# Mutating a nanobody against an EVE domain-containing protein

The target is an EVE domain-containing protein from Candidatus Bathyarchaeota archaeon.

Target sequence: MTSSSPPKNYVLRIVKEEWCQRVFSTKRYFPGVPRRWNPGDMIFLVHKVGKADSLIGYGVIEEFVEKEELPEDERRVCEEMGWRGVIVFNELYKIDPPVPVKDTILSAVEARGKYLHGYPLTDEQVESILRTVKAKVSLKEAR

Starting nanobody, numbered sequentially along the chain: QVQLQESGGGLVQPGGSLRLSCAASGTIFFFFSAGWYRQAPGKERELVASITLLGRAKYAESVEGRFTISRDNVKNTLYLQMNSLKPEDTAMYYCRDRRFGSWGQGTQVTVSS

Here is the predicted structure of the unmutated complex.
């Protein structure tokens, strides 16, 4: 077995509450940002809870399906919404209760005025965030 | 950079038992599923057992009922308990989790005929 390149890590935002429920019930996320999403990439999921951006989950990408490869009904929804396709997660963990972004090293990103959606993370940043989450809450594996 | 170190292999008679360990150096924890793989000479590396962060295990058919994977998240250690060993289990054994991009040296298990 050969490895082509190291996995990359990103933050992705979820705007609507019903989309949060869909992500955890289906293990599927529909990105609008123009990136190549590769198997093994890690994603932190952020949703605004009250006034605060908060970590609600994290997972590992199994595959990304381009909208052109999706069934027609899903392809049309992607076209209407500006989504490029669907990320399918191999593993997905719910962070409950959510952990405010401000309690993590991501607070420094926001303080510098950087946009979190699609933001790349180093492995060290991922480890820091996960240690913070694990110290604060229990994780629940999505089914 | 995190290092994974496999240990616990050795020479054992058929029907014997061995316990493999996989330790992470430094302060890194296993944050995703992790697994044990094996490779016999001239064969492809195969998954033997995997375990999720929360403890759900899966096994290759050839080892189910004989091998038990477990993890200790406090000690940052992954284990493989191997019972009722057969000559067919002879292989180099490796551990892995998502955060490692390459294979380590492994630990040799040899089951004598």

Every structure and binding outcome here is computed rather than measured.

## Arg98 to Asn

If we introduce Arg98 to Asn into the starting nanobody, our reference, we see steady predicted binding. This CDR3 arginine only grazes the target's Val60, whereas the shorter asparagine hydrogen-bonds to the target's Asn90 and Glu91. The new bonds bring no clear advantage, and the reference stays.

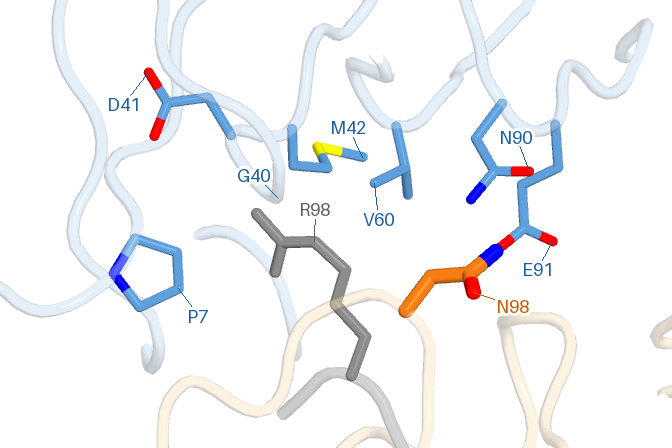
Arg98 to Asn near the target's Val60, Asn90 and Glu91, with the old side chain gray, the new one orange and target residues blue. The close-ups each come from a single predicted structure, whose polar contacts are dashed; the discussion ignores those that don't recur across predictions.

## Ser33 to Ala

Predicted binding, given Ser33 to Ala, drops. This CDR1 serine hydrogen-bonds to the target's Glu91 through both backbone and side chain. Alanine lacks the hydroxyl, which may matter in this setting, and the mutant has no reliable modelled pose. We discard it.

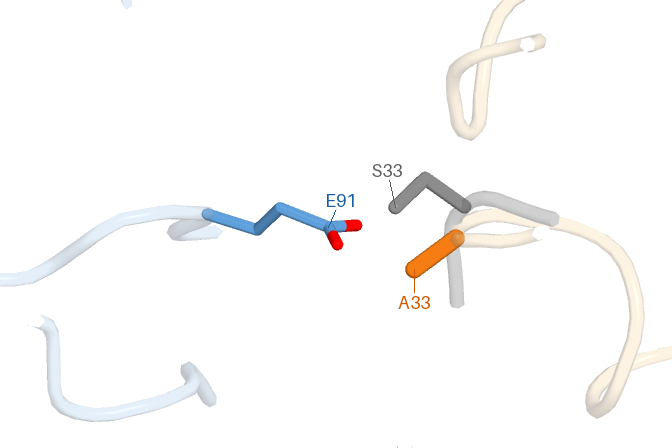
Ser33 to Ala, laid onto the reference pose, beside the target's Glu91.

## Arg56 to Tyr

As far as predicted binding goes, Arg56 to Tyr is detrimental. The CDR2 arginine forms a salt bridge with the target's Glu141, which neutral tyrosine cannot replace. That loss plausibly explains why the mutant finds no convincing placement, and we keep arginine.

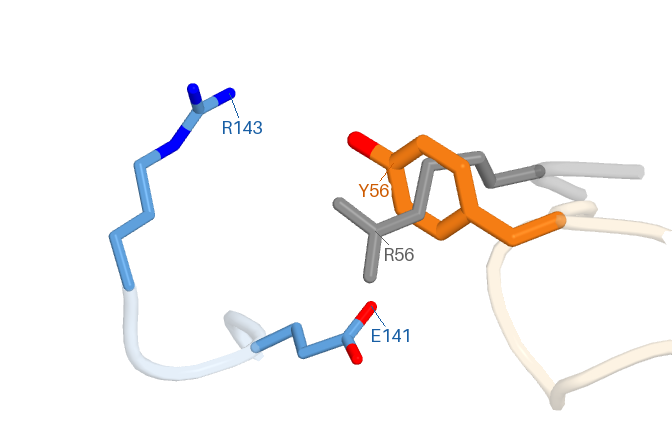
Arg56 to Tyr near the target's Glu141 and Arg143.

## Ser33 to Pro, Thr52 to Asn and Arg98 to Leu

If we introduce Ser33 to Pro, Thr52 to Asn and Arg98 to Leu, we see looser predicted binding. Proline has neither a hydroxyl nor a backbone NH to offer the target's Glu91. The other mutations alter a CDR2 contact with the target's Glu141 and a marginal one with its Val60. The pose is uncertain and the effects inseparable, so we keep none.

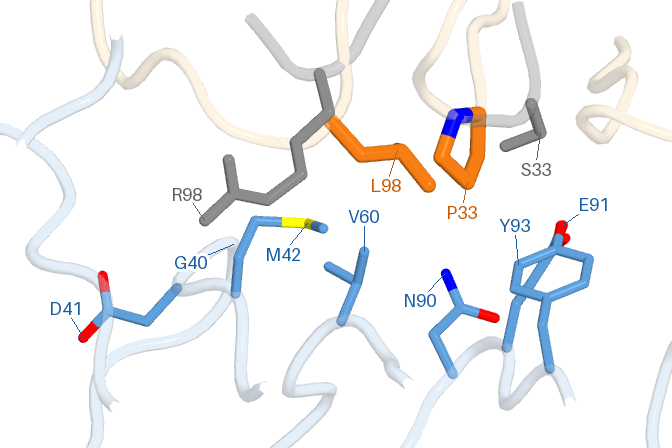
Arg98 to Leu and Ser33 to Pro near the target's Val60, Asn90, Glu91 and Tyr93.

## Arg99 to Met

Predicted binding, given Arg99 to Met, drops. This CDR3 arginine makes a salt bridge with Asp123 on a target helix. Methionine is long but uncharged, suggesting that reach alone is insufficient. No dependable pose emerges, and the reference stands.

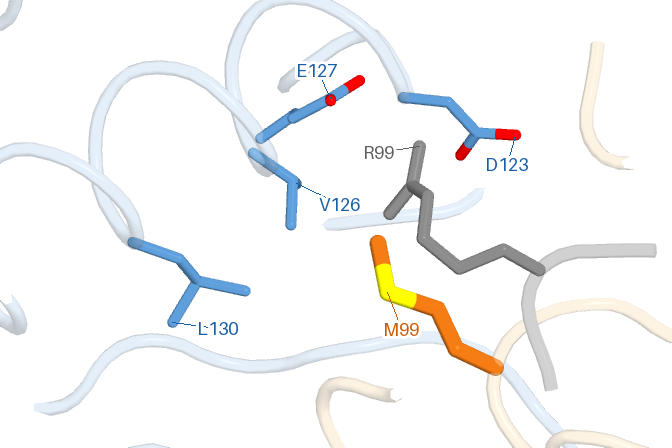
Arg99 to Met near the target's Asp123, Val126, Glu127 and Leu130.

## Ser33 to His

For predicted binding, Ser33 to His is detrimental. Histidine can form hydrogen bonds, but its ring may be too bulky where serine meets the target's Glu91. The mutant's placement is too uncertain to confirm this, and serine stays.

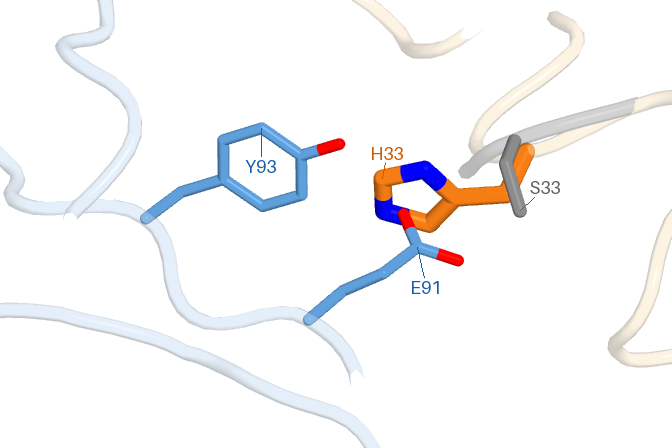
Ser33 to His, laid onto the reference pose, beside the target's Glu91 and Tyr93.

## Thr27 to Trp and Leu54 to Trp

With Thr27 to Trp and Leu54 to Trp, we see looser predicted binding. In CDR1, Thr27 only brushes the target's Arg131, while Leu54 in CDR2 rests against its Tyr93, Lys140 and Glu141. Either large ring could interfere, but the mutant has no trustworthy pose to inspect. Both mutations are set aside.

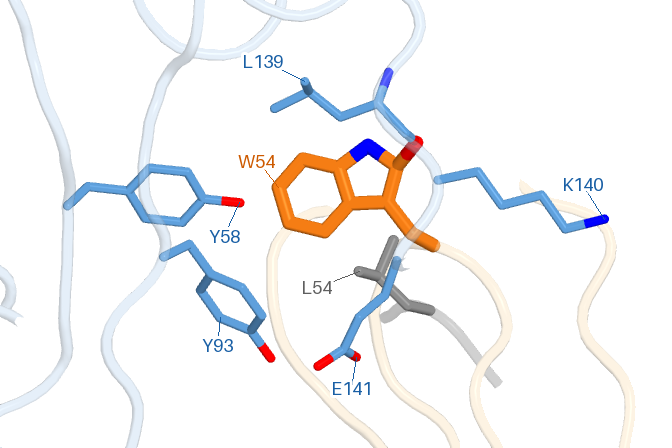
Leu54 to Trp near the target's Tyr93, Leu139, Lys140 and Glu141.

## Phe31 to Ala

Predicted binding, given Phe31 to Ala, rises. The CDR1 phenylalanine lies against the target's Leu130, whereas alanine makes a backbone hydrogen bond to the target's Tyr58. Removing the ring probably lets the loop settle closer to that strand. The nanobody's Ile28 also gains contact with the target's Val126, and its Phe32 with Gly59 and Tyr93, although its Thr52 leaves Glu141. This mutant becomes the reference.

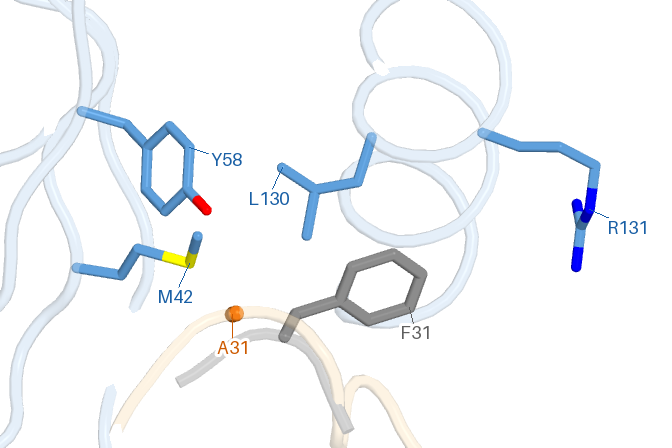
Phe31 to Ala near the target's Met42, Tyr58 and Leu130.

## Leu54 to Trp, Arg99 to Ser and Phe100 to Tyr

For predicted binding, Leu54 to Trp, Arg99 to Ser and Phe100 to Tyr together are strongly detrimental. In the reference, Arg99 now touches the target's Pro7 and Met42 and hydrogen-bonds to its Asn9, a span serine is unlikely to cover. Leu54 meets the target's Tyr93 and Glu141, while Phe100 in CDR3 has no lasting contact. The mutant has no reliable pose, no single mutation can be blamed, and we keep none.

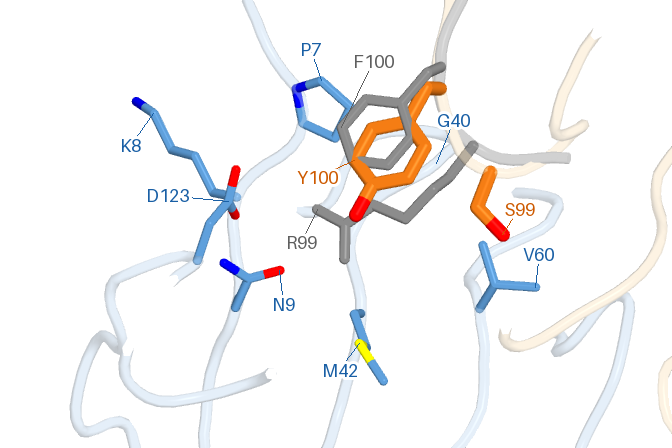
Arg99 to Ser and Phe100 to Tyr, laid onto the reference pose, near the target's Pro7, Asn9 and Met42.

## Arg99 to Val

If we introduce Arg99 to Val alone, we see much looser predicted binding. Short, nonpolar valine cannot replace arginine's hydrogen bond to the target's Asn9, and the pose becomes uncertain. Together with the methionine result, this suggests a need for both length and a charged tip. Arginine stays.

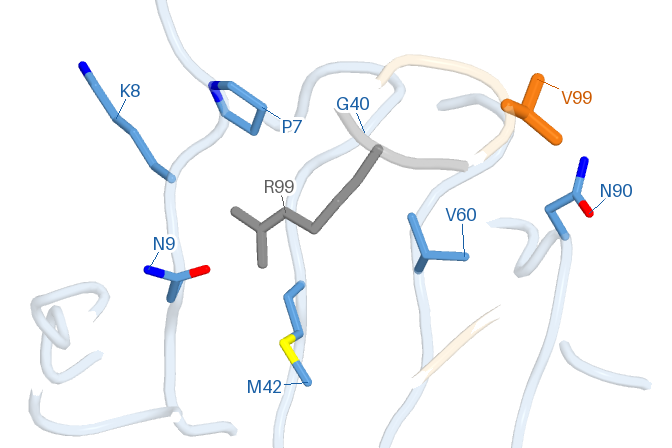
Arg99 to Val, laid onto the reference pose, near the target's Pro7, Asn9 and Met42.

## Ala31 to Trp

Predicted binding, given Ala31 to Trp, drops. Tryptophan lies against the target's Leu130, Arg131 and Lys134, but the backbone bond to its Tyr58 disappears. Like phenylalanine, it seems to hold the loop away from the strand, so we retain alanine.

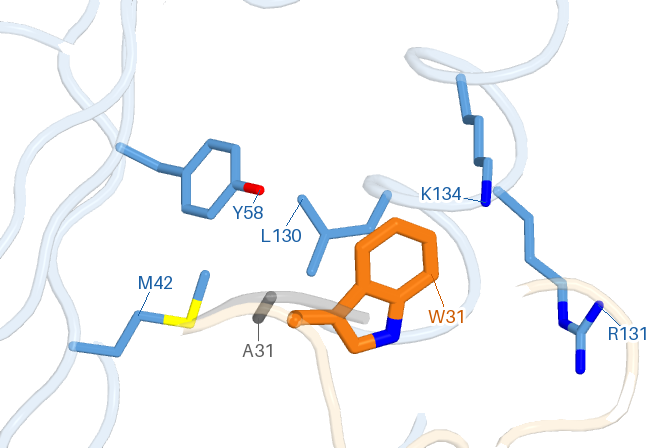
Ala31 to Trp near the target's Tyr58, Leu130, Arg131 and Lys134.

## Ile28 to Leu, Ser33 to Ala and Leu53 to Ala

As far as predicted binding goes, combining Ile28 to Leu, Ser33 to Ala and Leu53 to Ala is beneficial. Leu28 extends isoleucine's contact with the target's Val126 to Asp123 and Glu127 along the helix. Ala33 keeps the backbone bond to the target's Glu91, and Ala53 in CDR2 adds one to its Tyr93 while still touching that residue. The nanobody's Thr52 also gains a hydrogen bond to the target's Glu141, while its Arg98 loses a salt bridge with Glu91.

All three mutations enter the reference, with no individual credit. Ser33 to Ala is unfavorable alone in the starting nanobody, so its effect appears to depend on its surroundings.

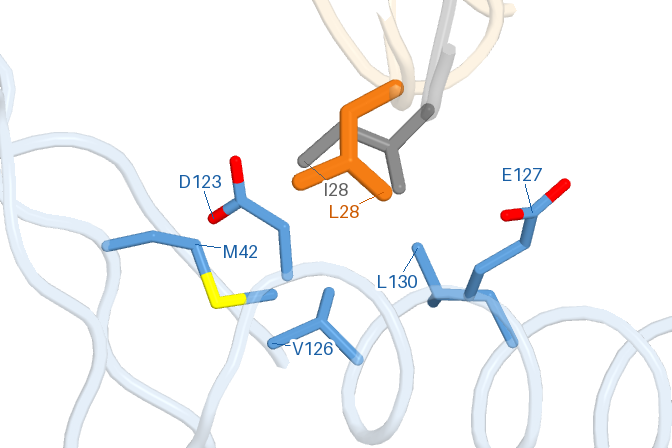
Ile28 to Leu beside the target's Asp123, Val126 and Glu127.

## Ala34 to Met and Arg98 to Asn

If we introduce Ala34 to Met and Arg98 to Asn, we see tighter predicted binding. Asparagine turns a glancing approach to the target's Asn90 and Glu91 into hydrogen bonds. Position 34 in CDR1 makes no steady target contact before or after, so any effect is presumably indirect. Since Asn98 alone is neutral in the starting nanobody, we cannot assign it the gain. Both mutations join the reference.

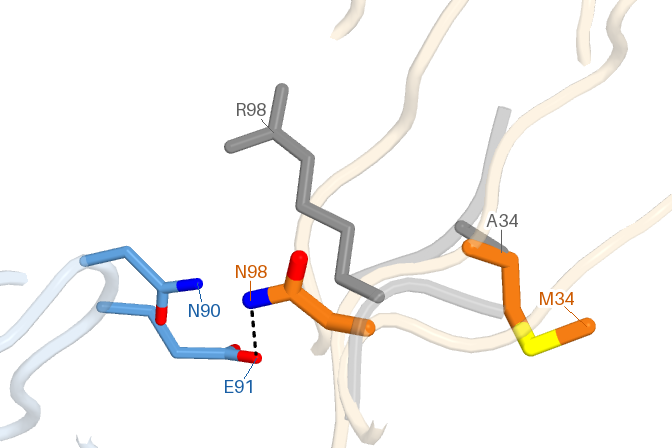
Arg98 to Asn and Ala34 to Met, with the target's Asn90 and Glu91.

## Ala53 to Leu

Predicted binding, given Ala53 to Leu, drops sharply. Leucine still touches the target's Tyr93 but loses the backbone hydrogen bond to it, perhaps because its branched side chain holds the backbones apart. CDR1 contacts also shift, with Phe30 leaving the target's Lys134 and Phe32 leaving its Val60. We keep alanine.

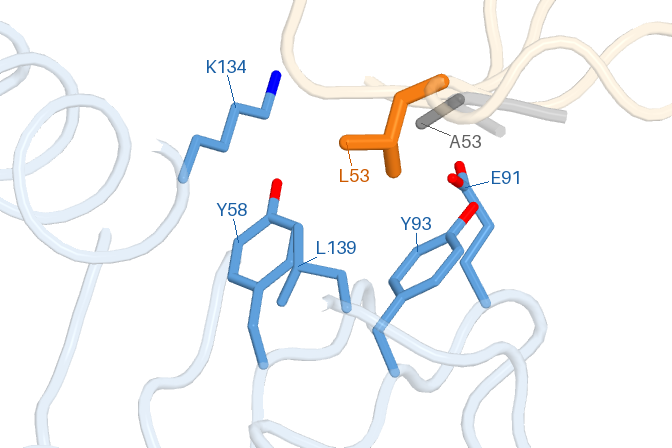
Ala53 to Leu near the target's Tyr58, Glu91 and Tyr93.

## Ala53 to Met

For predicted binding, Ala53 to Met is neutral. Methionine rests against the target's Tyr58 and Tyr93 and preserves the backbone bond to Tyr93. The nanobody's Phe30 and Phe32 lose the same contacts as with leucine, so that bond is the likelier difference. A flexible, unbranched chain seems to fit, but the reference is unchanged.

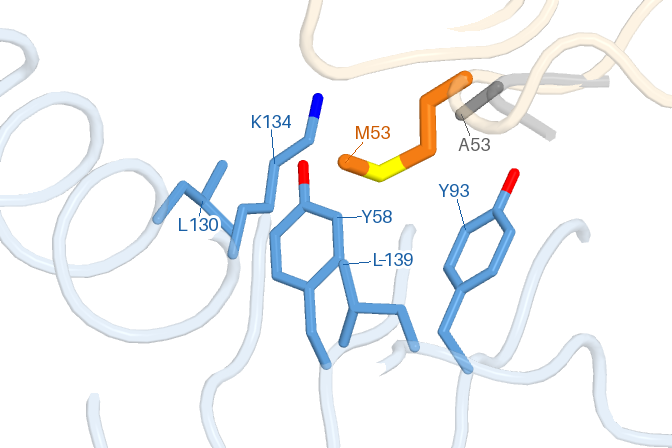
Ala53 to Met near the target's Tyr58, Tyr93 and Leu139.

## Leu28 to Ile and Asn98 to Arg

If we introduce Leu28 to Ile and Asn98 to Arg, we see looser predicted binding. Isoleucine keeps contact with the target's Val126 and Glu127 but loses Asp123, while arginine gives up the hydrogen bonds to the target's Asn90 and Glu91. Either loss could contribute, and we reject both reversions.

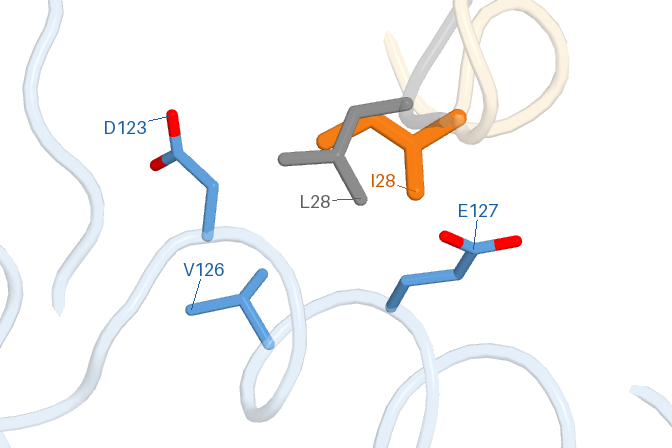
Leu28 to Ile beside the target's Asp123, Val126 and Glu127.

## Phe100 to Tyr

Predicted binding, given Phe100 to Tyr, rises. The CDR3 ring trades contact with the target's Pro39 and Gly40 for contact with its Pro7. No hydrogen bond appears for the added hydroxyl, and the nanobody's Phe30 and Phe32 lose contacts, so the interface does not readily explain the gain. The mutant becomes the reference.

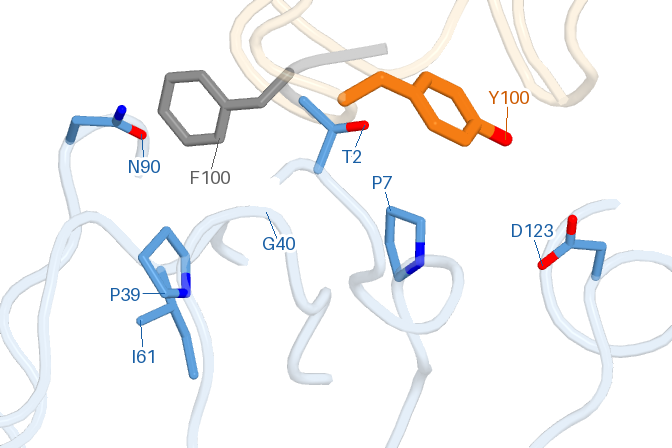
Phe100 to Tyr near the target's Pro7, Pro39 and Gly40.

## Ala53 to Leu with Tyr100 in place

As far as predicted binding goes, Ala53 to Leu is strongly detrimental here too. Leucine touches the target's Tyr58 and Tyr93, and the nanobody's Leu28, Phe32 and Arg99 gain contact with the target's Met42. Yet the backbone bond to Tyr93 again disappears, suggesting that extra packing cannot replace it. Alanine stays.

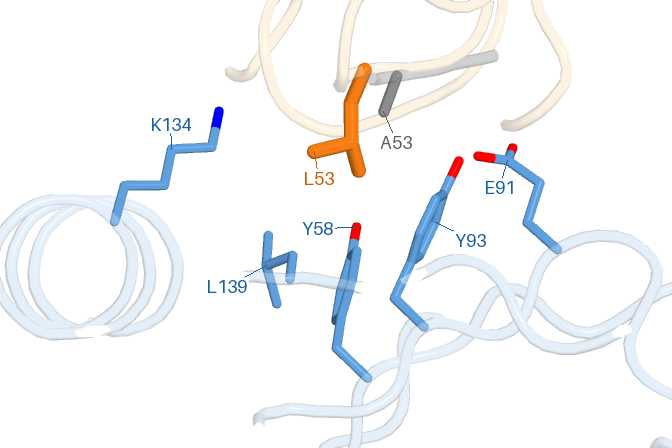
Ala53 to Leu near the target's Tyr58, Tyr93 and Leu139.

## What this target wants from a binder

The best design carries Leu28, Ala31, Ala33, Met34, Ala53, Asn98 and Tyr100. It has a confidently modelled interface and far better predicted binding than the start.

Final nanobody: QVQLQESGGGLVQPGGSLRLSCAASGTLFFAFAMGWYRQAPGKERELVASITALGRAKYAESVEGRFTISRDNVKNTLYLQMNSLKPEDTAMYYCRDNRYGSWGQGTQVTVSS

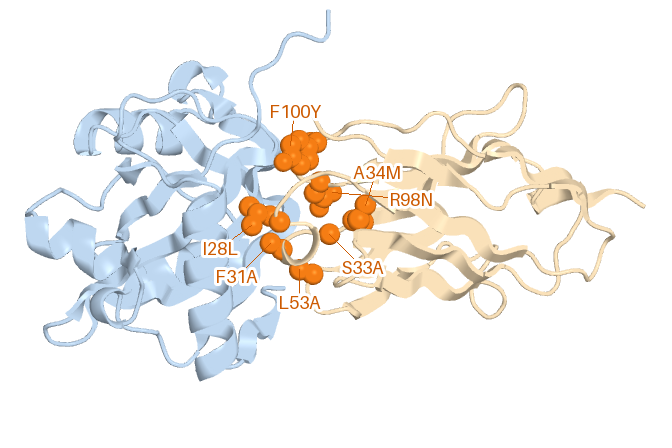
The final complex, with the target pale blue, the nanobody pale orange and side chains that differ from the start as orange spheres.

The predictions favor backbone hydrogen bonds from nanobody positions 31, 33 and 53 to the target's strand residues Tyr58, Glu91 and Tyr93, respectively. Alanine serves at all three, although at 33 it succeeds only alongside other mutations, and methionine is tolerated at 53.

Along the target's helix, they favor nonpolar packing by the nanobody's Leu28 and Phe30, with Thr27 hydrogen-bonded to Asp123. Around the target's Glu141, the nanobody retains Thr52 as a hydrogen-bond partner, Leu54 for packing and the positively charged Arg56. In CDR3, the predictions favor a compact amide at 98 for the target's Asn90 and Glu91, tyrosine at 100 against its Pro7, and arginine at 99, which links its Asn9, Gly40 and Asp123.

They disfavor large aromatics at nanobody position 31, histidine at 33, leucine at 53 and the tested uncharged replacements for Arg56 and Arg99. Proline at 33 and tryptophan at 27 or 54 are also suspect, though tested only in combinations. Overall, the predictions favor side chains that leave room for the backbone to bond with the target's strands.